# Stepwise mutation of a minibinder against a Curvibacter Rap1a domain protein

Target, a Rap1a immunity protein domain-containing protein from Curvibacter (possibly one domain of it): MSLVRPTAQIRPWKPSGAQLRRGVAALLGSLVCLSARAEFIDGAELNRWSEAYERQRLGLQSVKDGRDILMFMGYVMGVWDATLGDRDFLCTPDDFASAQMYQIVAKHVREHPEKWDLPANYLIREAALRTYRCKSKN

Starting binder, 80 residues: SDAEKLFKQFMKVVEAYEPFADAVEEMHKTGDSKEAEKEAEKLLKRLEKLYEAAKKSGRPFYMEFYKDTAASVRAAIAKA

The site lies mainly on the target's helices. The binder's helix 1 meets a stretch from target V63 to Y75, which includes the basic K64 and R67 and the hydrophobic L70 and M71. Helix 3 and the loop before it meet a patch around target M77, D81, S98 and M101.

All structures and effects described here are unverified computational predictions. Each step makes a mutation in the template, the best binder so far, and the mutation is discarded unless stated otherwise.

## Step 1: Y17W

Y17, on helix 1, lies against target G66, R67 and L70 and hydrogen-bonds to the backbone of V63. Grafting Y17W onto the template leaves its predicted grip about the same. Tryptophan keeps these contacts, probably because it also combines a flat ring with a hydrogen-bond donor. Binder E18 switches its salt bridge from target R67 to K64.

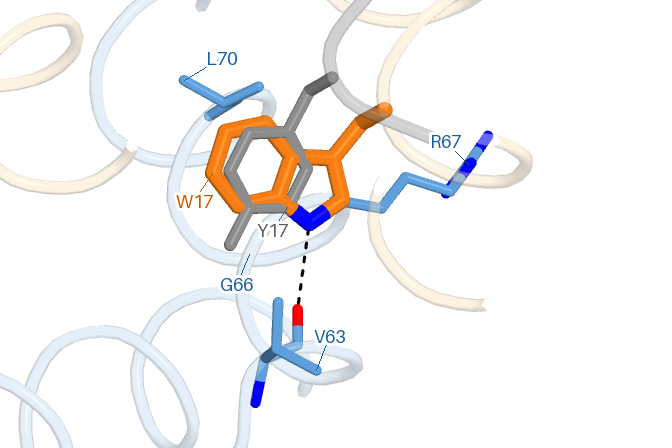
Y17W with target V63, G66, R67 and L70; in the close-ups, the old side chain is gray, the new one orange and the target blue. In every panel, a dashed line is a polar contact in that particular model; the text goes by what most predictions agree on, which may be fewer bonds.

## Step 2: F61R

F61, on helix 3, contacts target M77, F96, S98 and M101. F61R is predicted to strengthen binding and joins the template. Arginine gives up F96 but stays against both methionines, while forming a salt bridge with target D81 and a hydrogen bond to S98. Its long aliphatic stem and charged tip appear to suit a greasy patch with a polar edge.

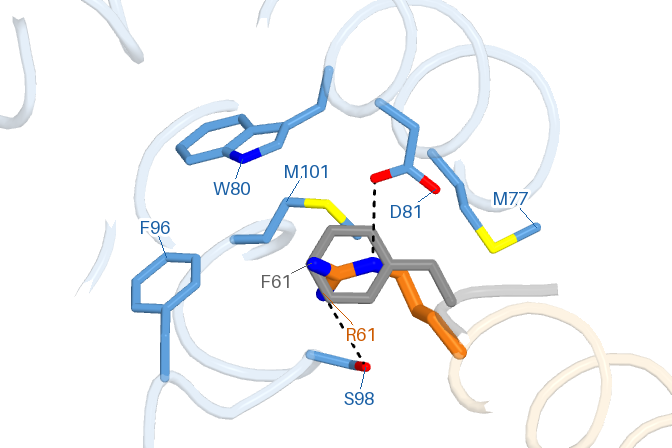
F61R with target M77, W80, D81, F96, S98 and M101.

## Step 3: R61Q

The template's R61 now engages target M77, D81, S98 and M101. If R61Q is made, binding is likely to be poorer. The shorter, neutral glutamine keeps only M77. Binder R59 pairs with target D81 but apparently cannot compensate.

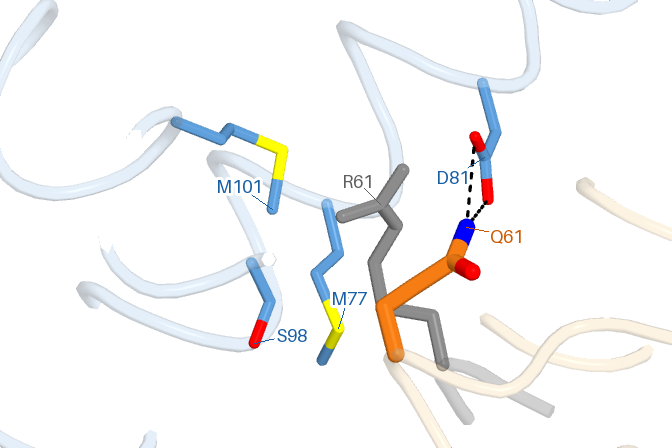
R61Q with target M77, D81, S98 and M101.

## Step 4: E25D

E25, on helix 1, rests against target V63 and K64. E25D pushes predicted binding downward. Aspartate forms a salt bridge with K64, but the V63 contact goes and the binder repositions. Side-chain length therefore seems to matter even when charge is preserved.

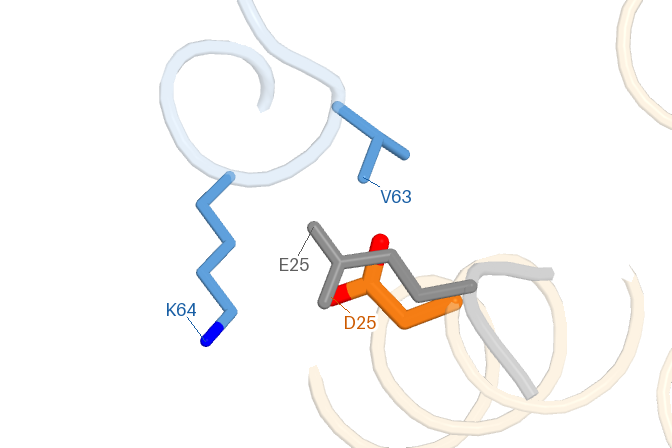
E25D with target V63 and K64, the old binder superimposed on the new pose.

## Step 5: E64N

Binder E64, on helix 3, hydrogen-bonds to target S98. Introducing E64N makes little difference to the modelled grip. Asparagine has no lasting contact with the target, which suggests that this bond contributes little.

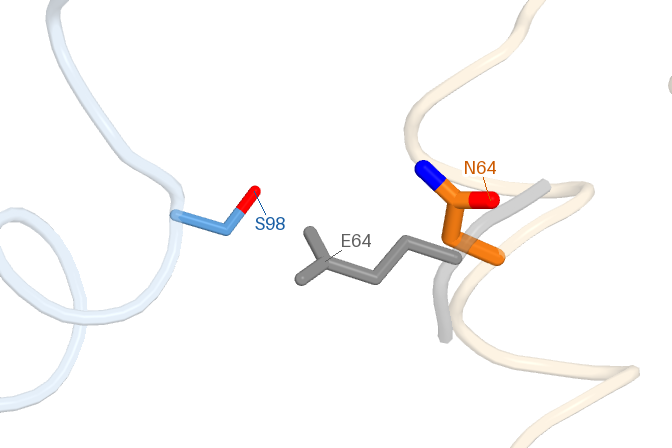
E64N with target S98.

## Step 6: R61E

R61 lies against target M77 and M101 and bonds to D81 and S98. R61E is predicted to weaken binding greatly. Glutamate only grazes M77, and the binder settles differently, with its R59 bridging to D81. Repulsion from target D81 probably adds to the cost of the lost contacts.

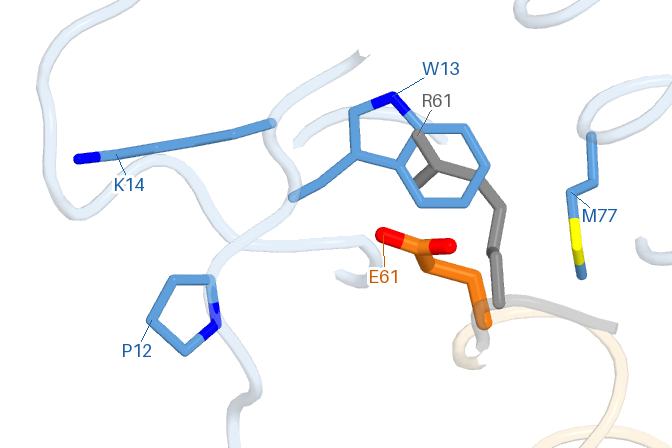
R61E with target P12, W13, K14 and M77, the old binder superimposed on the new pose.

## Step 7: V14N

V14, on helix 1, contacts target R67 and M71. With V14N, binding is likely to be poorer. Asparagine keeps only M71, and its polar amide is plausibly a poor match for the methionine and the nonpolar stem of R67.

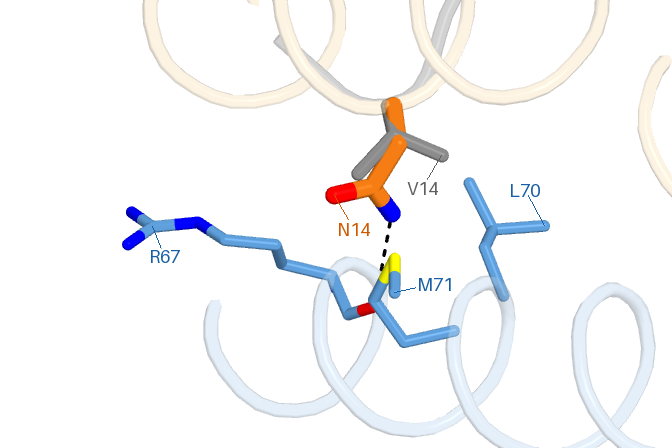
V14N with target R67, L70 and M71.

## Step 8: Y17L

The Y17 ring covers target G66, R67 and L70. Y17L drives predicted binding sharply downward. Leucine reaches R67 and L70 but loses G66, and the binder moves. Glycine leaves the helix backbone exposed, and a branched side chain probably covers it less well than a ring with a polar group.

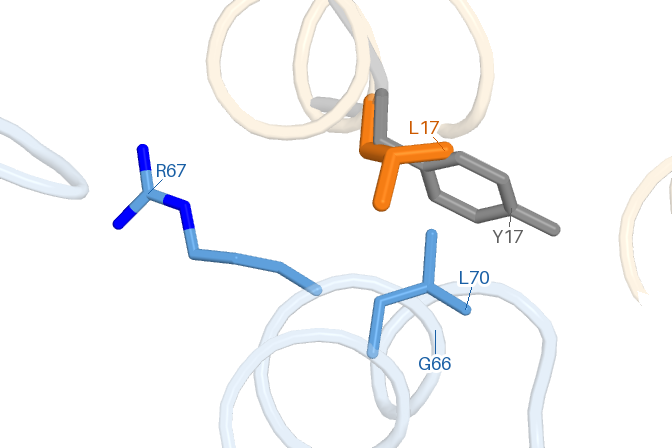
Y17L with target G66, R67 and L70, the old binder superimposed on the new pose.

## Step 9: E25K

The acidic E25 sits beside target V63 and K64. Grafting E25K onto the template greatly loosens its predicted grip. The new lysine lies close to target K64, so repulsion is the likely cause. Binder Y17 also loses contact with target R67.

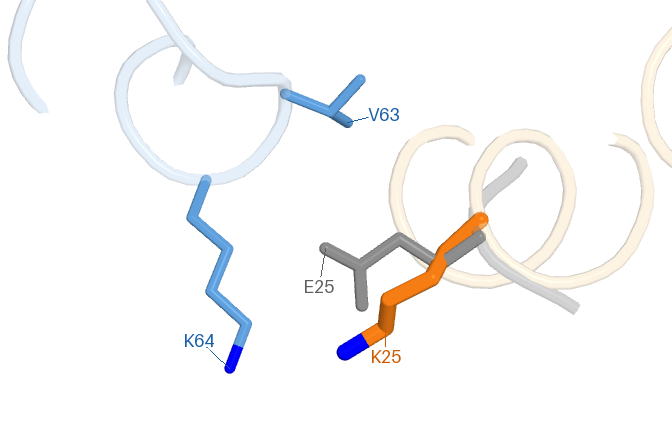
E25K with target V63 and K64.

## Step 10: A21V

A21, on helix 1, touches target V63. A21V is predicted to weaken binding. Valine keeps V63 and adds target K64, so the contacts do not explain the loss. Its branching next to the backbone, which is unfavorable in helices, may contribute.

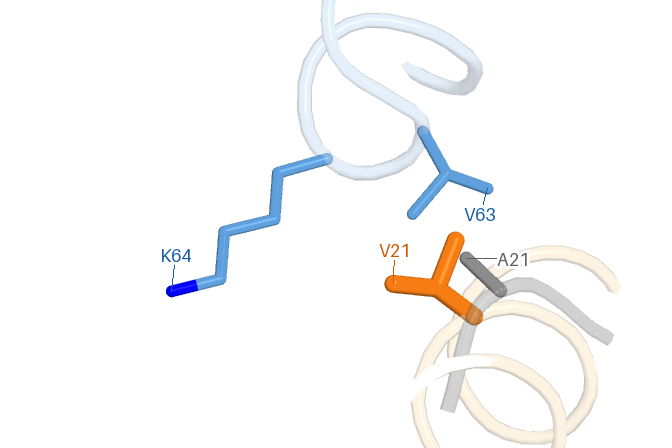
A21V with target V63 and K64.

## Step 11: A76I

A76, on helix 3, makes no consistent contact with the target. If A76I is made, binding is likely to be better, and the mutation joins F61R in the template. Isoleucine only brushes target V63. It may extend the hydrophobic edge of the interface or steady the binder's helices, but so slight a contact leaves the reason uncertain.

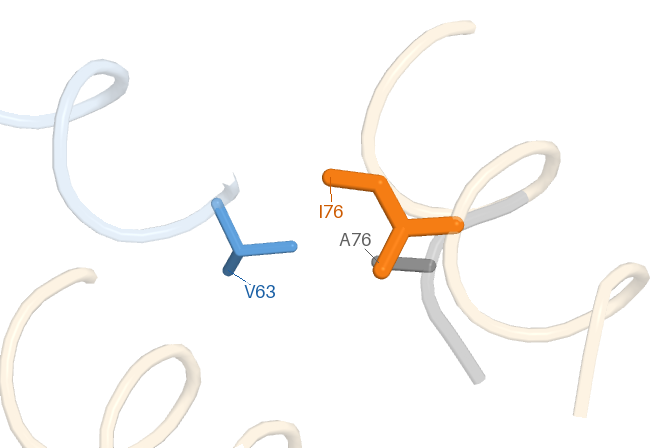
A76I with target V63.

## Step 12: D22R

D22, on helix 1, forms a salt bridge with target K64. D22R lowers predicted binding. Arginine finds no stable partner, and losing the bridge probably outweighs new contacts from binder R59 to target D86 and from binder I76 to target V63.

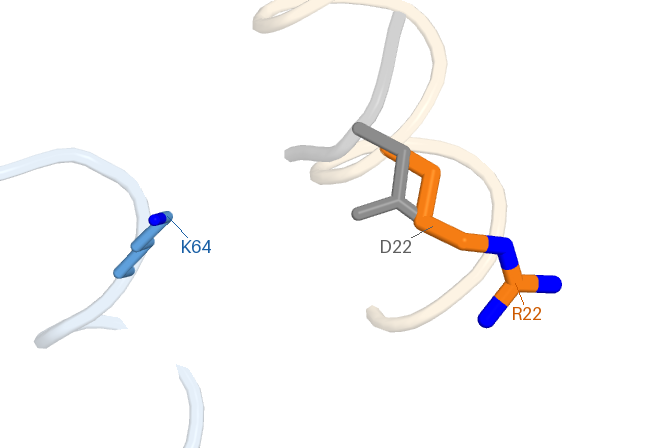
D22R with target K64.

## Step 13: R61M

In the current template, R61 still engages target M77, D81, S98 and M101. Introducing R61M loosens the modelled grip. Methionine keeps M77 and M101 but lacks the polar bonds, while binder R59 and Y62 engage D81. Hydrophobic contact alone seems unable to replace arginine.

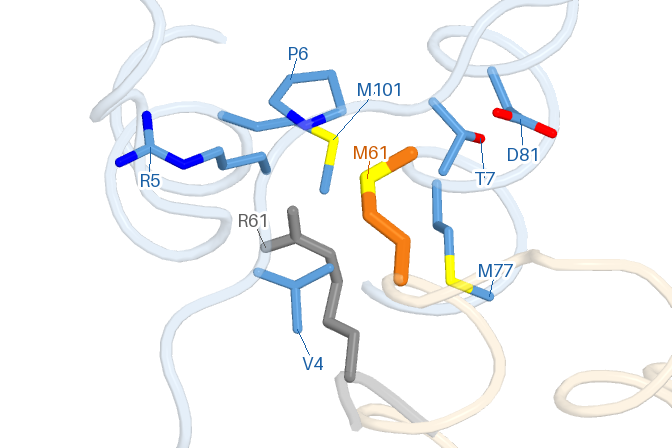
R61M with target V4, R5, P6, T7, M77, D81 and M101.

## Step 14: R61Q

R61, with its bonds to target D81 and S98, is again changed to glutamine, now with A76I present. The mutation is predicted to weaken binding here too. Glutamine only skims target M77 and S98. Binder R59 and Y62 bond to D81, yet the charge seems more useful when supplied from position 61.

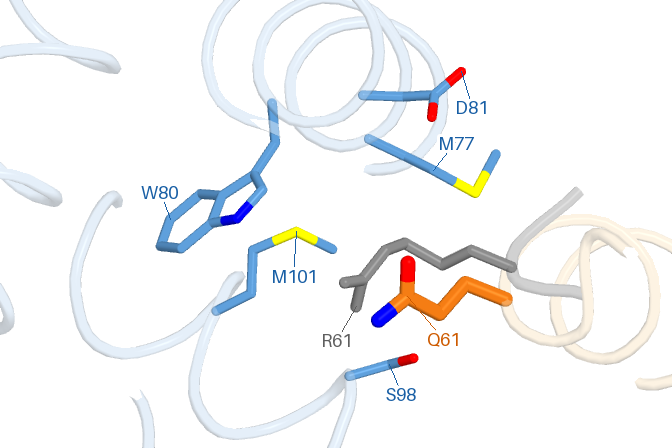
R61Q with target M77, W80, D81, S98 and M101.

## Step 15: F10D

F10, on helix 1, lies over target L70, M71 and G74. With F10D, binding is likely to be comparable, which is surprising for a hydrophobic contact replaced by a charge. Aspartate keeps G74 and hydrogen-bonds to the backbone of target Y75. Binder L6 gains target G78, and binder F7 gains target I41 and M71, which may offset the missing ring.

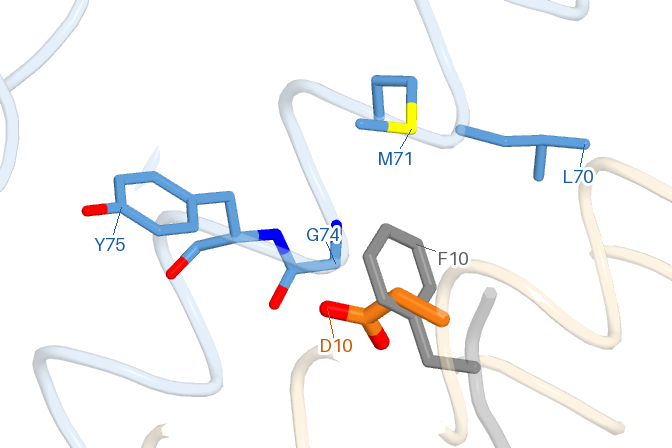
F10D with target L70, M71, G74 and Y75.

## Step 16: E64Q

Binder E64 retains its hydrogen bond to target S98. E64Q leaves predicted binding roughly level. Glutamine makes only marginal contact with S98, and binder R61 also loses its bond to that serine, while binder R59 and Y62 engage target D81. As with E64N, bonding to S98 appears dispensable.

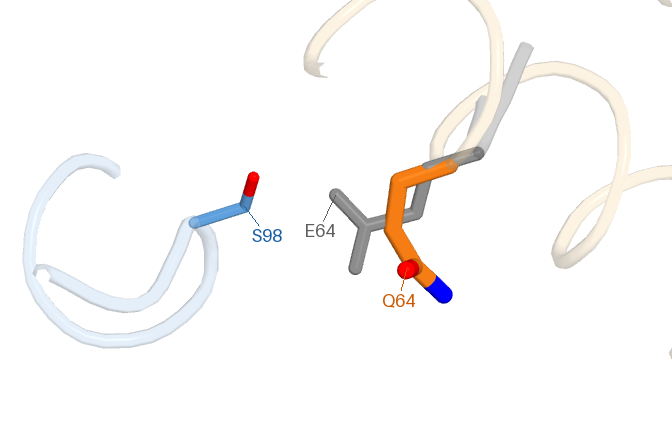
E64Q with target S98.

## Step 17: Y17F

Y17 contacts target G66, R67 and L70 and donates a hydrogen bond to the V63 backbone. Grafting Y17F onto the template severely loosens its predicted grip. Phenylalanine keeps G66 and L70 but loses R67 and the bond, and binder F65 and T69 lose target G74 and L70, respectively. A ring alone seems insufficient, since the tolerated tryptophan also carries a donor.

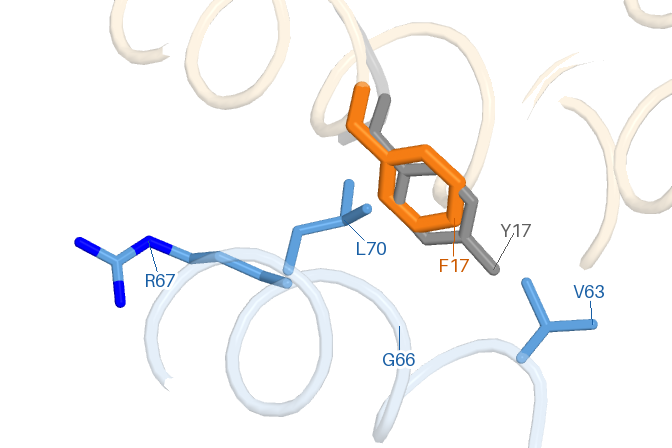
Y17F with target V63, G66, R67 and L70.

## Step 18: Y62L

Y62, on helix 3, rests against target M77. Y62L is predicted to weaken binding. Leucine also reaches M77, and the changes elsewhere are mixed, with binder E18 losing contact with target R67 as Y17 and A21 gain target V63 and K64. The contacts offer no clear explanation.

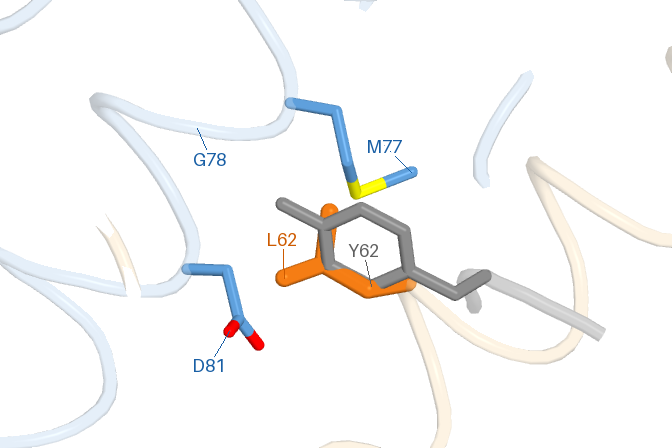
Y62L with target M77, G78 and D81.

## Step 19: A21L

The small A21 contacts target V63. If A21L is made, binding is likely to be comparable. Leucine spreads over target V63, G66 and R67, but binder Y17 loses R67 and its hydrogen bond, and binder D22 loses its bridge to target K64. Gains and losses may cancel, which suggests that other contacts can make up for the Y17 bond.

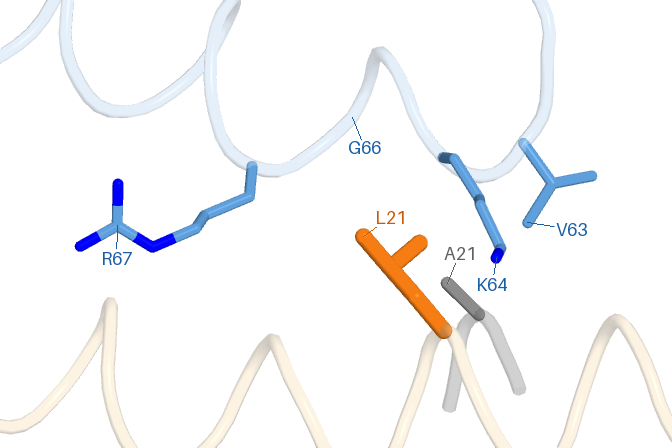
A21L with target V63, K64, G66 and R67.

## The final design

The best design carries F61R and A76I. It is predicted to bind far better than the starting binder, and its interface is modelled with confidence.

Final sequence: SDAEKLFKQFMKVVEAYEPFADAVEEMHKTGDSKEAEKEAEKLLKRLEKLYEAAKKSGRPRYMEFYKDTAASVRAIIAKA

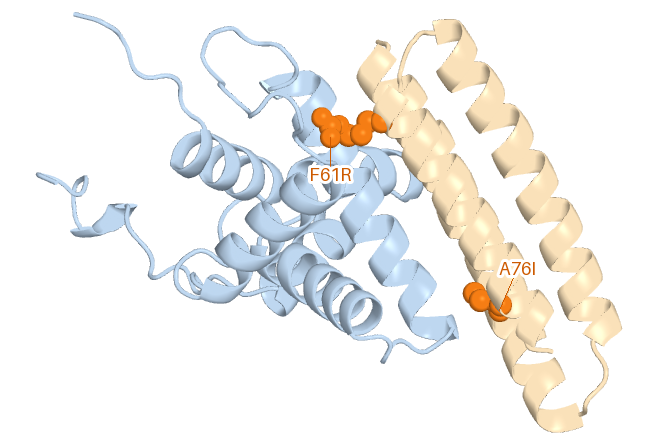
The final complex, with the target pale blue, the binder pale orange and the side chains that differ from the start as orange spheres.

## What the target wants

On helix 1, the predictions favor an aromatic hydrogen-bond donor, tyrosine or tryptophan, at position 17 over target G66 and L70. Phenylalanine and leucine there carry large predicted penalties. Position 14 favors valine over asparagine beside target M71, and position 21 accepts alanine or leucine but fares worse with valine. Near target K64, the predictions favor aspartate at 22 and the longer glutamate at 25, and argue against positive charge at either.

On helix 3, they favor arginine at 61, which covers target M77 and M101 while pairing with D81. The neutral alternatives tested are poorer, and glutamate is much poorer. Tyrosine is preferred to leucine at 62, and isoleucine to alanine at 76, for less certain reasons.

Binder F7, M11 and F65 add hydrophobic contacts with target Y75, M71 and M77, respectively, and binder E18 pairs with target R67, but none of these positions is tested. Positions 10 and 64 tolerate the replacements tried, so a contact in the model need not be one that predicted binding depends on.